# Antibody substitutions against an archaeal ArsR family regulator

A tryptophan, the only one in the target sequence, lay on a strand at the binding site, which also took in helices and loops. The target was an ArsR family transcriptional regulator from a Candidatus Bathyarchaeota archaeon, possibly just one domain of it, and the binder was an antibody Fv. All structures and outcomes here were predicted by a model, and none was measured.

Target: MRKKMNIDDLIMEVLREAGRPLTTVEIADMVLAKKEVCLDEIPLYLNRLEKTGLIVKKFDVKTKTYFWSLS

Starting Fv: VH: EVQLVESGGGLVQPGGSLRLSCAASGFTISDYPIHWVRQAPGKGLEWVAYIILEEDAISYADSVKGRFTISADTSKNTAYLQMNSLRAEDTAVYYCARPDIGGTPTLAYWGQGTLVTVSS VL: DIQMTQSPSSLSASVGDRVTITCRASQSIASLLAWYQQKPGKAPKLLIYSASSLQSGVPSRFSGSRSGTDFTLTISSLQPEDFATYYCQQAAMMSPTFGQGTKVEIK

A model of the two together, with the target as the first chain:
Amino acid sequence: MRKKMNIDDLIMEVLREAGRPLTTVEIADMVLAKKEVCLDEIPLYLNRLEKTGLIVKKFDVKTKTYFWSLS
Amino acid sequence: EVQLVESGGGLVQPGGSLRLSCAASGFTISDYPIHWVRQAPGKGLEWVAYIILEEDAISYADSVKGRFTISADTSKNTAYLQMNSLRAEDTAVYYCARPDIGGTPTLAYWGQGTLVTVSS
Amino acid sequence: DIQMTQSPSSLSASVGDRVTITCRASQSIASLLAWYQQKPGKAPKLLIYSASSLQSGVPSRFSGSRSGTDFTLTISSLQPEDFATYYCQQAAMMSPTFGQGTKVEIK
């Protein structure tokens, strides 16, 4: 059963609440902890949000991961 | 249509060198990470290296670090794997691959592979 | 490094059987896991991304699930074209790690 939640809004809220850049894993876990959505496509939503300019990504070569933050 | 075509495999003696090419079409290689993944005969998949041109980032598996060099020529839309100081354990089919979206190494597109045999 | 422990290494099954393959990550990767199918002489084919999402063109008999760091690929009714080797892969880091593979053979 599909939830009524806007995943974009949850991601934006998680990033706002954190007050720091988050990894994809951190965002996925924090959105899951809100227990309001089907979580399997978090990378897809992050990529779409980044293309709209609402969030930015920064690659960290040491950890080999992307960090996501509000624009 | 997205395509990746590897070339440059062959037979080489231990200590030798070989350069593999990954010719891309249907997309621009500066827009997506390019990975090399290898598979020794009868064995599983082993990630070898990536180049992420957008991020100016390159990384290698520990097993090849210092011996292999990944690079790209955007004017030819081609990535390369320069393999030096080859060892018997480098014998494998070498694939290049890229993800469907740039923030994940979920490899949606693969080439056909090119065989590298390192033998006396 | 994130290690992926896949089991079993091989299994024998008949057409129509339900097949289950498991993979365990050495640390949390959220749902950032992919499954691949590989037939002899061919490149791997992406089946499932984000633990449970089917790649376009993949038959609905394939499904994936997650419980913590444990991941499962299920084939609900095995078909002749499904005899292949299957790999899991963590997608949490841009330097992926693959499981050892599971060969699904004809019984």
């Amino acid at each position: 059963m599909r939830k009524k939640m806007n995943i974009d809004d949850l991601i934006m809220e998680v990033l706002r609440e954190a007050g720091r850049p988050l990894t994809t894993v951190e965002i996925a876990d924090m959105v899951l902890a809100k227990k309001e959505v089907c979580l399997d496509e978090i990378p897809l939503y992050l990529n779409r949000l980044e293309k709209t300019g609402l969030i930015v990504k920064k690659f960290d070569v040491k950890t080999k991961t992307y960090f996501w933050s509000l624009s | 249509e997205v395509q990746l075509v590897e070339s440059g495999g062959g037979l080489v003696q231990p200590g030798g060198s070989l350069r593999l090419s990954c010719a891309a079409s249907g997309f621009t290689i500066s827009d997506y990470p390019i990975h090399w993944v290898r598979q020794a005969p009868g064995k599983g998949l082993e990630w070898v290296a990536y180049i992420i041109l957008e991020e100016d980032a390159i990384s290698y598996a520990d097993s090849v670090k210092g011996r292999f060099t990944i690079s790209a020529d955007t004017s030819k839309n081609t990535a390369y794997l320069q393999m030096n100081s080859l060892r018997a354990e480098d014998t494998a089919v070498y694939y290049c691959a890229r993800p469907d979206i740039g923030g994940t190494p979920t490899l949606a597109y693969w080439g056909q592979g090119t065989l590298v045999t390192v033998s006396s | 490094d994130i290690q992926m422990t896949q089991s079993p290494s091989s299994l024998s099954a008949s057409v129509g059987d339900r097949v289950t393959i498991t993979c365990r990550a050495s640390q949390s990767i959220a749902s950032l896991l992919a499954w691949y199918q590989q037939k002899p002489g061919k490149a791997p084919k992406l089946l499932i991304y984000s633990a449970s999402s089917l790649q376009s063109g993949v038959p609905s008999r394939f499904s994936g699930s997650r419980s913590g760091t444990d991941f499962t690929l299920t084939i609900s009714s095995l078909q002749p074209e499904d005899f292949a080797t299957y790999y899991c892969q963590q997608a949490a880091m841009m330097s992926p790690t693959f499981g050892q593979g599971t060969k699904v053979e004809i019984k």

H: and L: mark the heavy and light chains, each numbered sequentially, and unprefixed residues belong to the target. Each candidate was made from and compared with the incumbent, the best design up to that point.

## H:G103E/L:Y49I

H:Gly103 in CDR-H3 only grazed Asn47 and Tyr66, while framework residue L:Tyr49 hydrogen-bonded to Glu41. Predicted affinity rose sharply, and this candidate became the incumbent.

H:Glu103 formed a salt bridge with Lys57, hydrogen-bonded to Asn47 and lay against Tyr66 and Trp68, despite the like charge of nearby Glu50. L:Ile49 touched Glu41 without a hydrogen bond. Filling the space beside Lys57 with an acid plausibly helped, though the pairing left the credit unresolved.

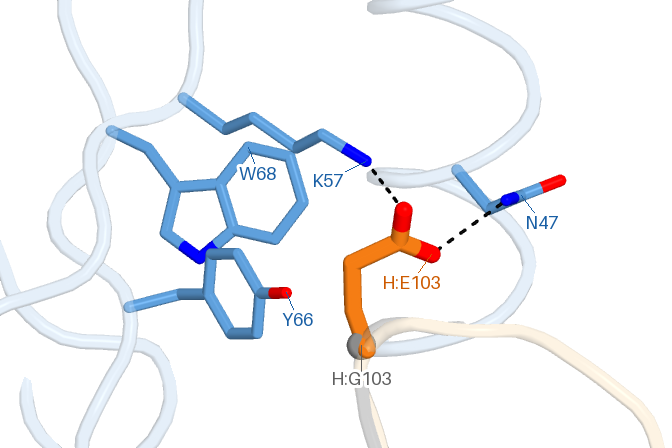
H:G103E beside Asn47, Lys57, Tyr66 and Trp68, with the old side chain gray, the new one orange and target residues blue. The close-ups each come from a single predicted structure, whose polar contacts are dashed; the text counts only contacts that most of the models share.

## L:I29T

L:Ile29 in CDR-L1 made marginal contact with Val25. The candidate scored below the incumbent. Threonine was equally peripheral, but L:Ser28 lost its hydrogen bond to Asp29, suggesting that isoleucine supported the loop's shape.

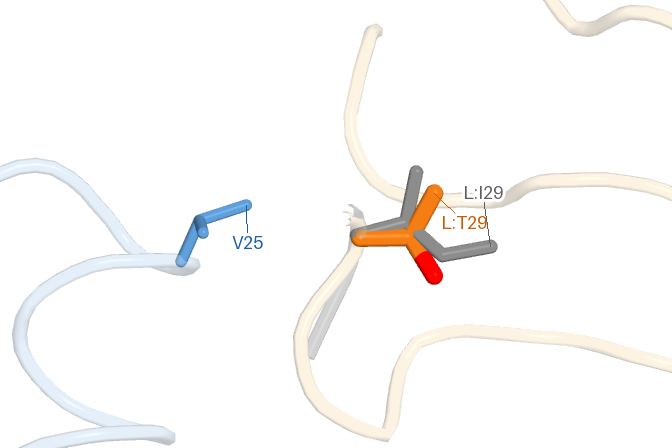
L:I29T near Val25.

## H:E103Y/L:A30S

H:Glu103 bonded to Lys57 and Asn47, and L:Ala30 in CDR-L1 rested on Val25. The pair was computed to be unfavorable. Tyrosine kept the packing but neither bond. L:Ser30 gained a hydrogen bond to Asp29 as L:Ser28 lost its own, so the pair probably gave up more polar contact than it added.

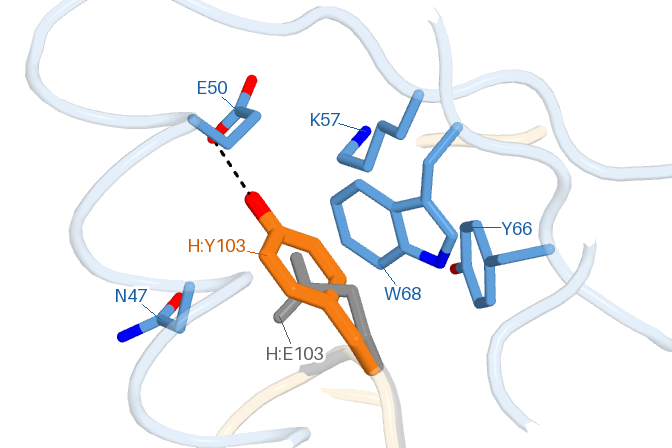
H:E103Y among Asn47, Glu50, Lys57, Tyr66 and Trp68.

## L:S31G

L:Ser31 in CDR-L1 lay against Leu39. Predicted affinity was essentially unchanged, and the incumbent stayed. Glycine scarcely reached Leu39, so that contact apparently mattered little.

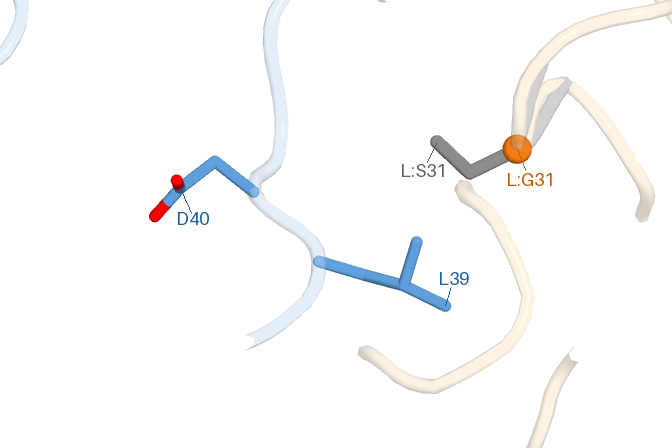
L:S31G near Leu39 and Asp40.

## H:T104S

H:Thr104 in CDR-H3 touched Pro43. The candidate came out level in the prediction and was not kept. Serine, a methyl group smaller, lost most of this seemingly dispensable contact.

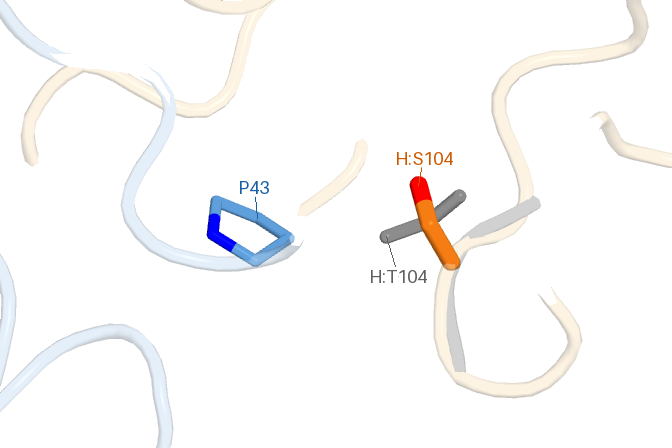
H:T104S beside Pro43.

## H:I101Y

H:Ile101 in CDR-H3 sat against Pro43, Leu44 and Asn47 on a target helix. Predicted affinity increased, making this the new incumbent.

Tyrosine retained those contacts and added hydrogen bonds to Glu41 and the Leu44 backbone. Its ring likely covered the helix while its hydroxyl supplied bonding that isoleucine could not. Elsewhere, H:Glu55 gained a salt bridge to Lys57, and L:Ser53 let go of Glu41.

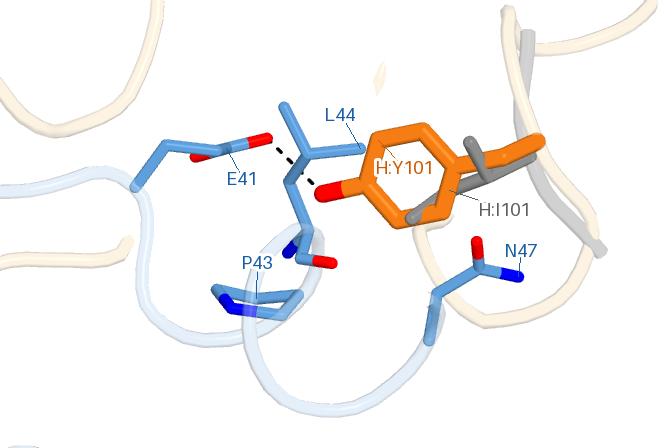
H:I101Y with Glu41, Pro43, Leu44 and Asn47.

## H:Y101K/L:I49L

H:Tyr101 spanned Glu41 and the helix, and L:Ile49 also touched Glu41. The candidate scored far below the incumbent. Lysine only brushed Leu44 and Asn47, forming no salt bridge to Glu41, and leucine had no stable target contact. Lost packing was a likely cause, though either substitution could have been responsible.

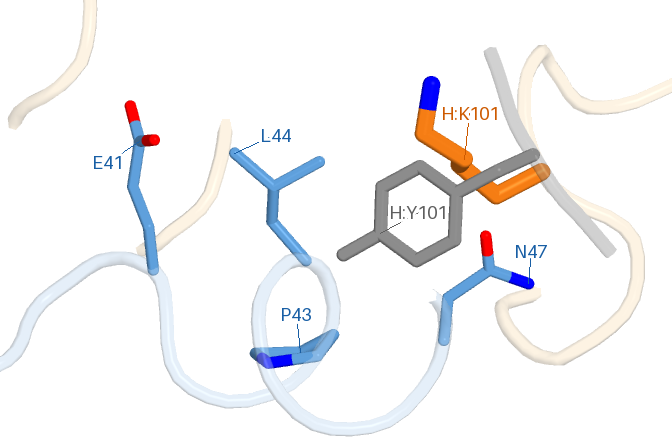
H:Y101K with Glu41, Pro43, Leu44 and Asn47.

## H:E103Y

H:Glu103, which paired with Lys57 and hydrogen-bonded to Asn47, was now replaced alone. Predicted affinity fell steeply.

Tyrosine contacted the same neighbors and hydrogen-bonded to Glu50, but both original bonds vanished and H:Tyr101 lost Glu41. This suggested that the site needed the carboxylate more than bulk or relief from Glu50's charge.

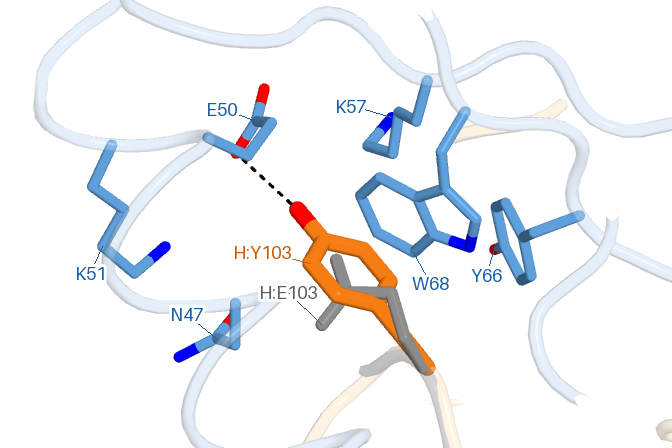
H:E103Y among Asn47, Glu50, Lys51, Lys57, Tyr66 and Trp68.

## H:E54N/L:M94D

H:Glu54 in CDR-H2 formed a salt bridge with Lys57. L:Met94 in CDR-L3 lay on Phe59 and Tyr66, with a backbone-to-backbone hydrogen bond to Lys64. The pair came out far behind in the prediction, and the model could not place the Fv reliably. Removing a charge partner from Lys57 and putting an acid against aromatic rings were both plausible causes.

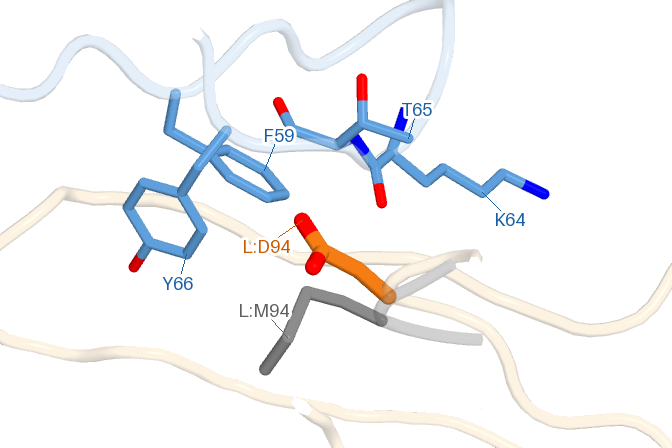
L:M94D laid onto the earlier design's pose, with Phe59, Lys64, Thr65 and Tyr66.

## H:E55Q/L:L32V

H:Glu55 in CDR-H2 paired with Lys57, touched Phe59 and hydrogen-bonded to Tyr66. L:Leu32 in CDR-L1 contacted Val25 and Pro43. Predicted affinity decreased greatly, and the binding geometry was too uncertain to read contacts. Neutralizing the acid, shortening the hydrophobic side chain, or both may have been costly.

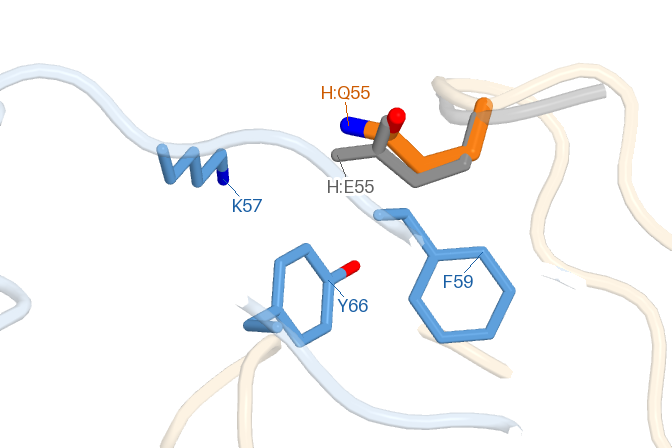
H:E55Q near Lys57, Phe59 and Tyr66.

## L:S52A/L:M94W

L:Ser52 in CDR-L2 skimmed Leu39, while L:Met94 rested on Phe59 and Tyr66. The combination was computed to be strongly unfavorable.

Alanine made no lasting contact. Tryptophan kept the aromatic contacts and the backbone bond to Lys64, yet H:Glu54 and H:Glu55 both lost Lys57, and H:Tyr101 lost its bond to Glu41. The bulky ring may have shifted the Fv, although it was not tested alone.

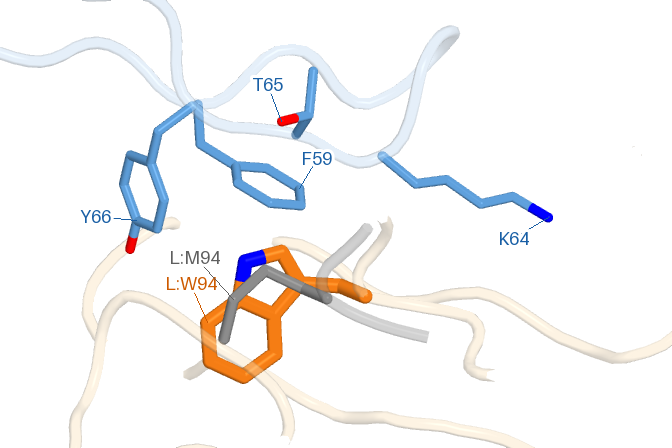
L:M94W with Phe59, Lys64, Thr65 and Tyr66.

## L:A30R

L:Ala30 now sat against Ala28 and Asp29. The candidate scored well below the incumbent. Arginine formed a salt bridge with Asp29, but the L:Ser28 hydrogen bond to that residue disappeared, as did packing between L:Ser50 and Glu41. With L:Arg66 already paired to Asp29, another long cation may have crowded the site.

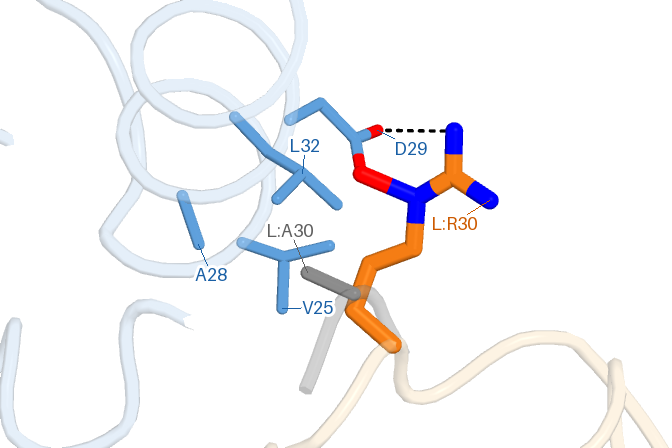
L:A30R with Val25, Ala28, Asp29 and Leu32.

## L:S28E/L:S50D

L:Ser28 in CDR-L1 hydrogen-bonded to Asp29, and L:Ser50 in CDR-L2 to Glu41. Predicted affinity fell. L:Glu28 put a negative charge near Asp29, while L:Asp50 bonded to the Glu41 backbone and H:Tyr101 lost contact with Glu41. Repulsion on this acidic side of the target was a reasonable explanation.

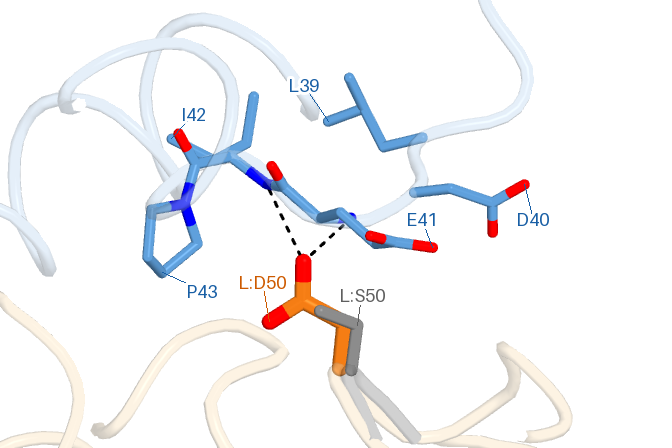
L:S50D with Leu39, Asp40, Glu41, Ile42 and Pro43.

## H:E103G/L:M93R

H:Glu103 engaged Lys57, Asn47, Tyr66 and Trp68, and L:Met93 in CDR-L3 lay along Lys64. The pair came out behind in the prediction. Glycine gave up the salt bridge and nearly all the packing, and arginine hardly reached Thr63 and Lys64. The result fitted a need for the acid, though placing a cation near Lys64 may also have hurt.

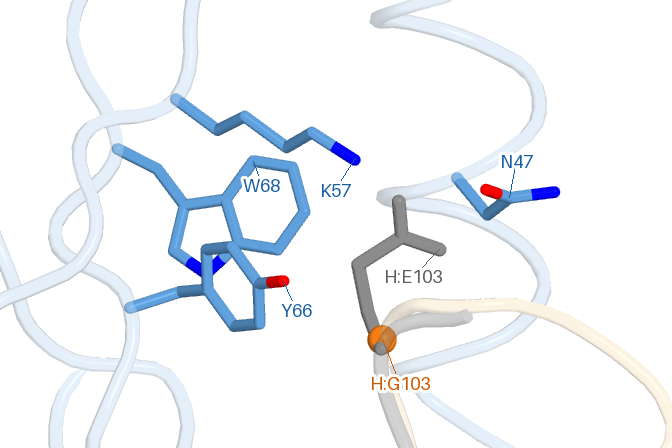
H:E103G with Asn47, Lys57, Tyr66 and Trp68.

## L:A92L

L:Ala92 in CDR-L3 lightly touched Val25 and Thr65. Predicted affinity dropped markedly. Leucine pressed against Val25, but L:Ser28 lost its bond to Asp29 and L:Ala30 left Ala28. The extra bulk probably displaced CDR-L1.

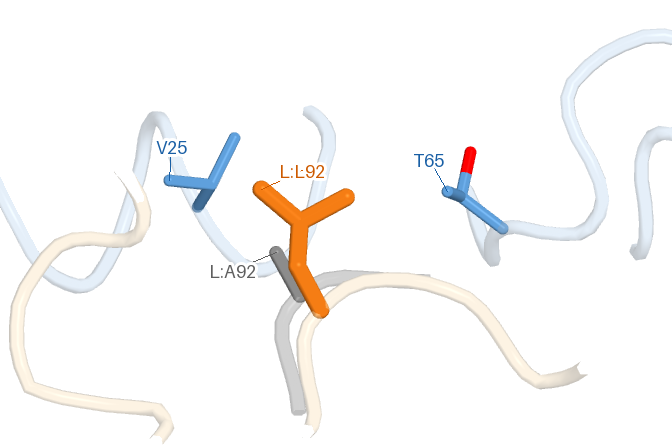
L:A92L near Val25 and Thr65.

## H:S59H/L:S28N

H:Ser59 in CDR-H2 hydrogen-bonded to Lys64, as L:Ser28 did to Asp29. The candidate scored below the incumbent. Asparagine preserved the Asp29 bond, whereas histidine touched Lys64 without bonding. That lost bond was the more visible explanation, but neither change was isolated.

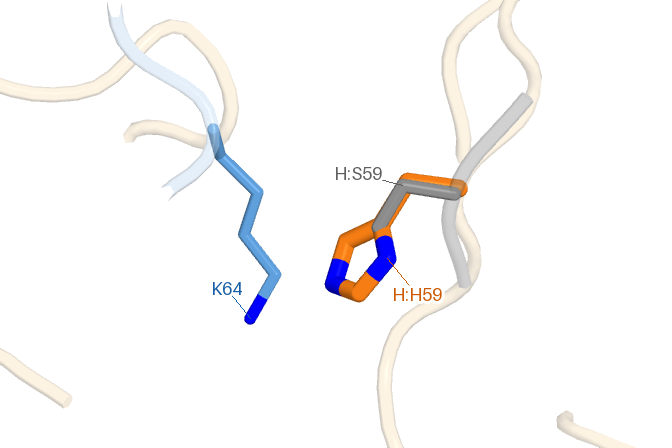
H:S59H beside Lys64.

## H:A57M/L:S52M

H:Ala57 in CDR-H2 sat on Phe59, and L:Ser52 was barely in reach of Leu39. The pair was computed to be highly unfavorable, with no trustworthy binding arrangement. Methionine may have been too large beside Phe59, but there were no contacts to confirm this.

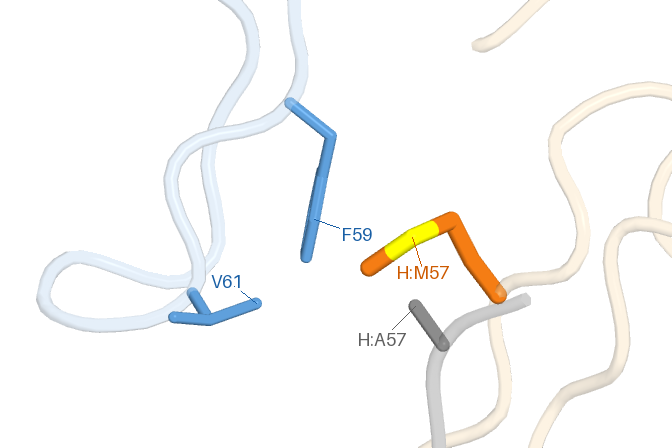
H:A57M near Phe59 and Val61.

## The final design

The best design carried H:G103E/H:I101Y/L:Y49I. Its predicted affinity was far above that of the starting Fv, and its interface was modelled with moderate confidence.

Final Fv: VH: EVQLVESGGGLVQPGGSLRLSCAASGFTISDYPIHWVRQAPGKGLEWVAYIILEEDAISYADSVKGRFTISADTSKNTAYLQMNSLRAEDTAVYYCARPDYGETPTLAYWGQGTLVTVSS VL: DIQMTQSPSSLSASVGDRVTITCRASQSIASLLAWYQQKPGKAPKLLIISASSLQSGVPSRFSGSRSGTDFTLTISSLQPEDFATYYCQQAAMMSPTFGQGTKVEIK

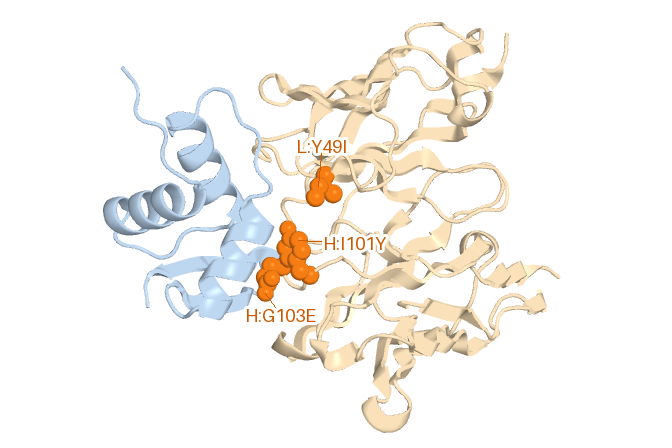
The final complex, with the target pale blue, the binder pale orange and side chains differing from the start as orange spheres.

## What the predictions favored

The clearest preferences lay in CDR-H3. At H:103 the predictions favored glutamate, reaching Lys57 and Asn47 while lying against Tyr66 and Trp68. At H:101 they favored tyrosine, whose ring and hydroxyl suited Pro43, Leu44 and Glu41.

H:Glu54 and H:Glu55 completed an acidic cluster around Lys57. Small H:Ala57 and flexible L:Met94 covered Phe59, H:Ser59 bonded to Lys64, and L:Leu32 and L:Ile49 supplied packing. These residues appeared worth keeping, though they were only ever changed in pairs.

Near Val25 and Asp29, the predictions favored alanine at L:30 and L:92, isoleucine at L:29 and a neutral hydrogen-bonding residue at L:28. L:31 and H:104 tolerated smaller side chains. The changes to avoid were removing acids from around Lys57, adding them near Asp29 or Glu41, and enlarging the small residues near Val25, where even a new salt bridge or added packing came with lower predicted affinity.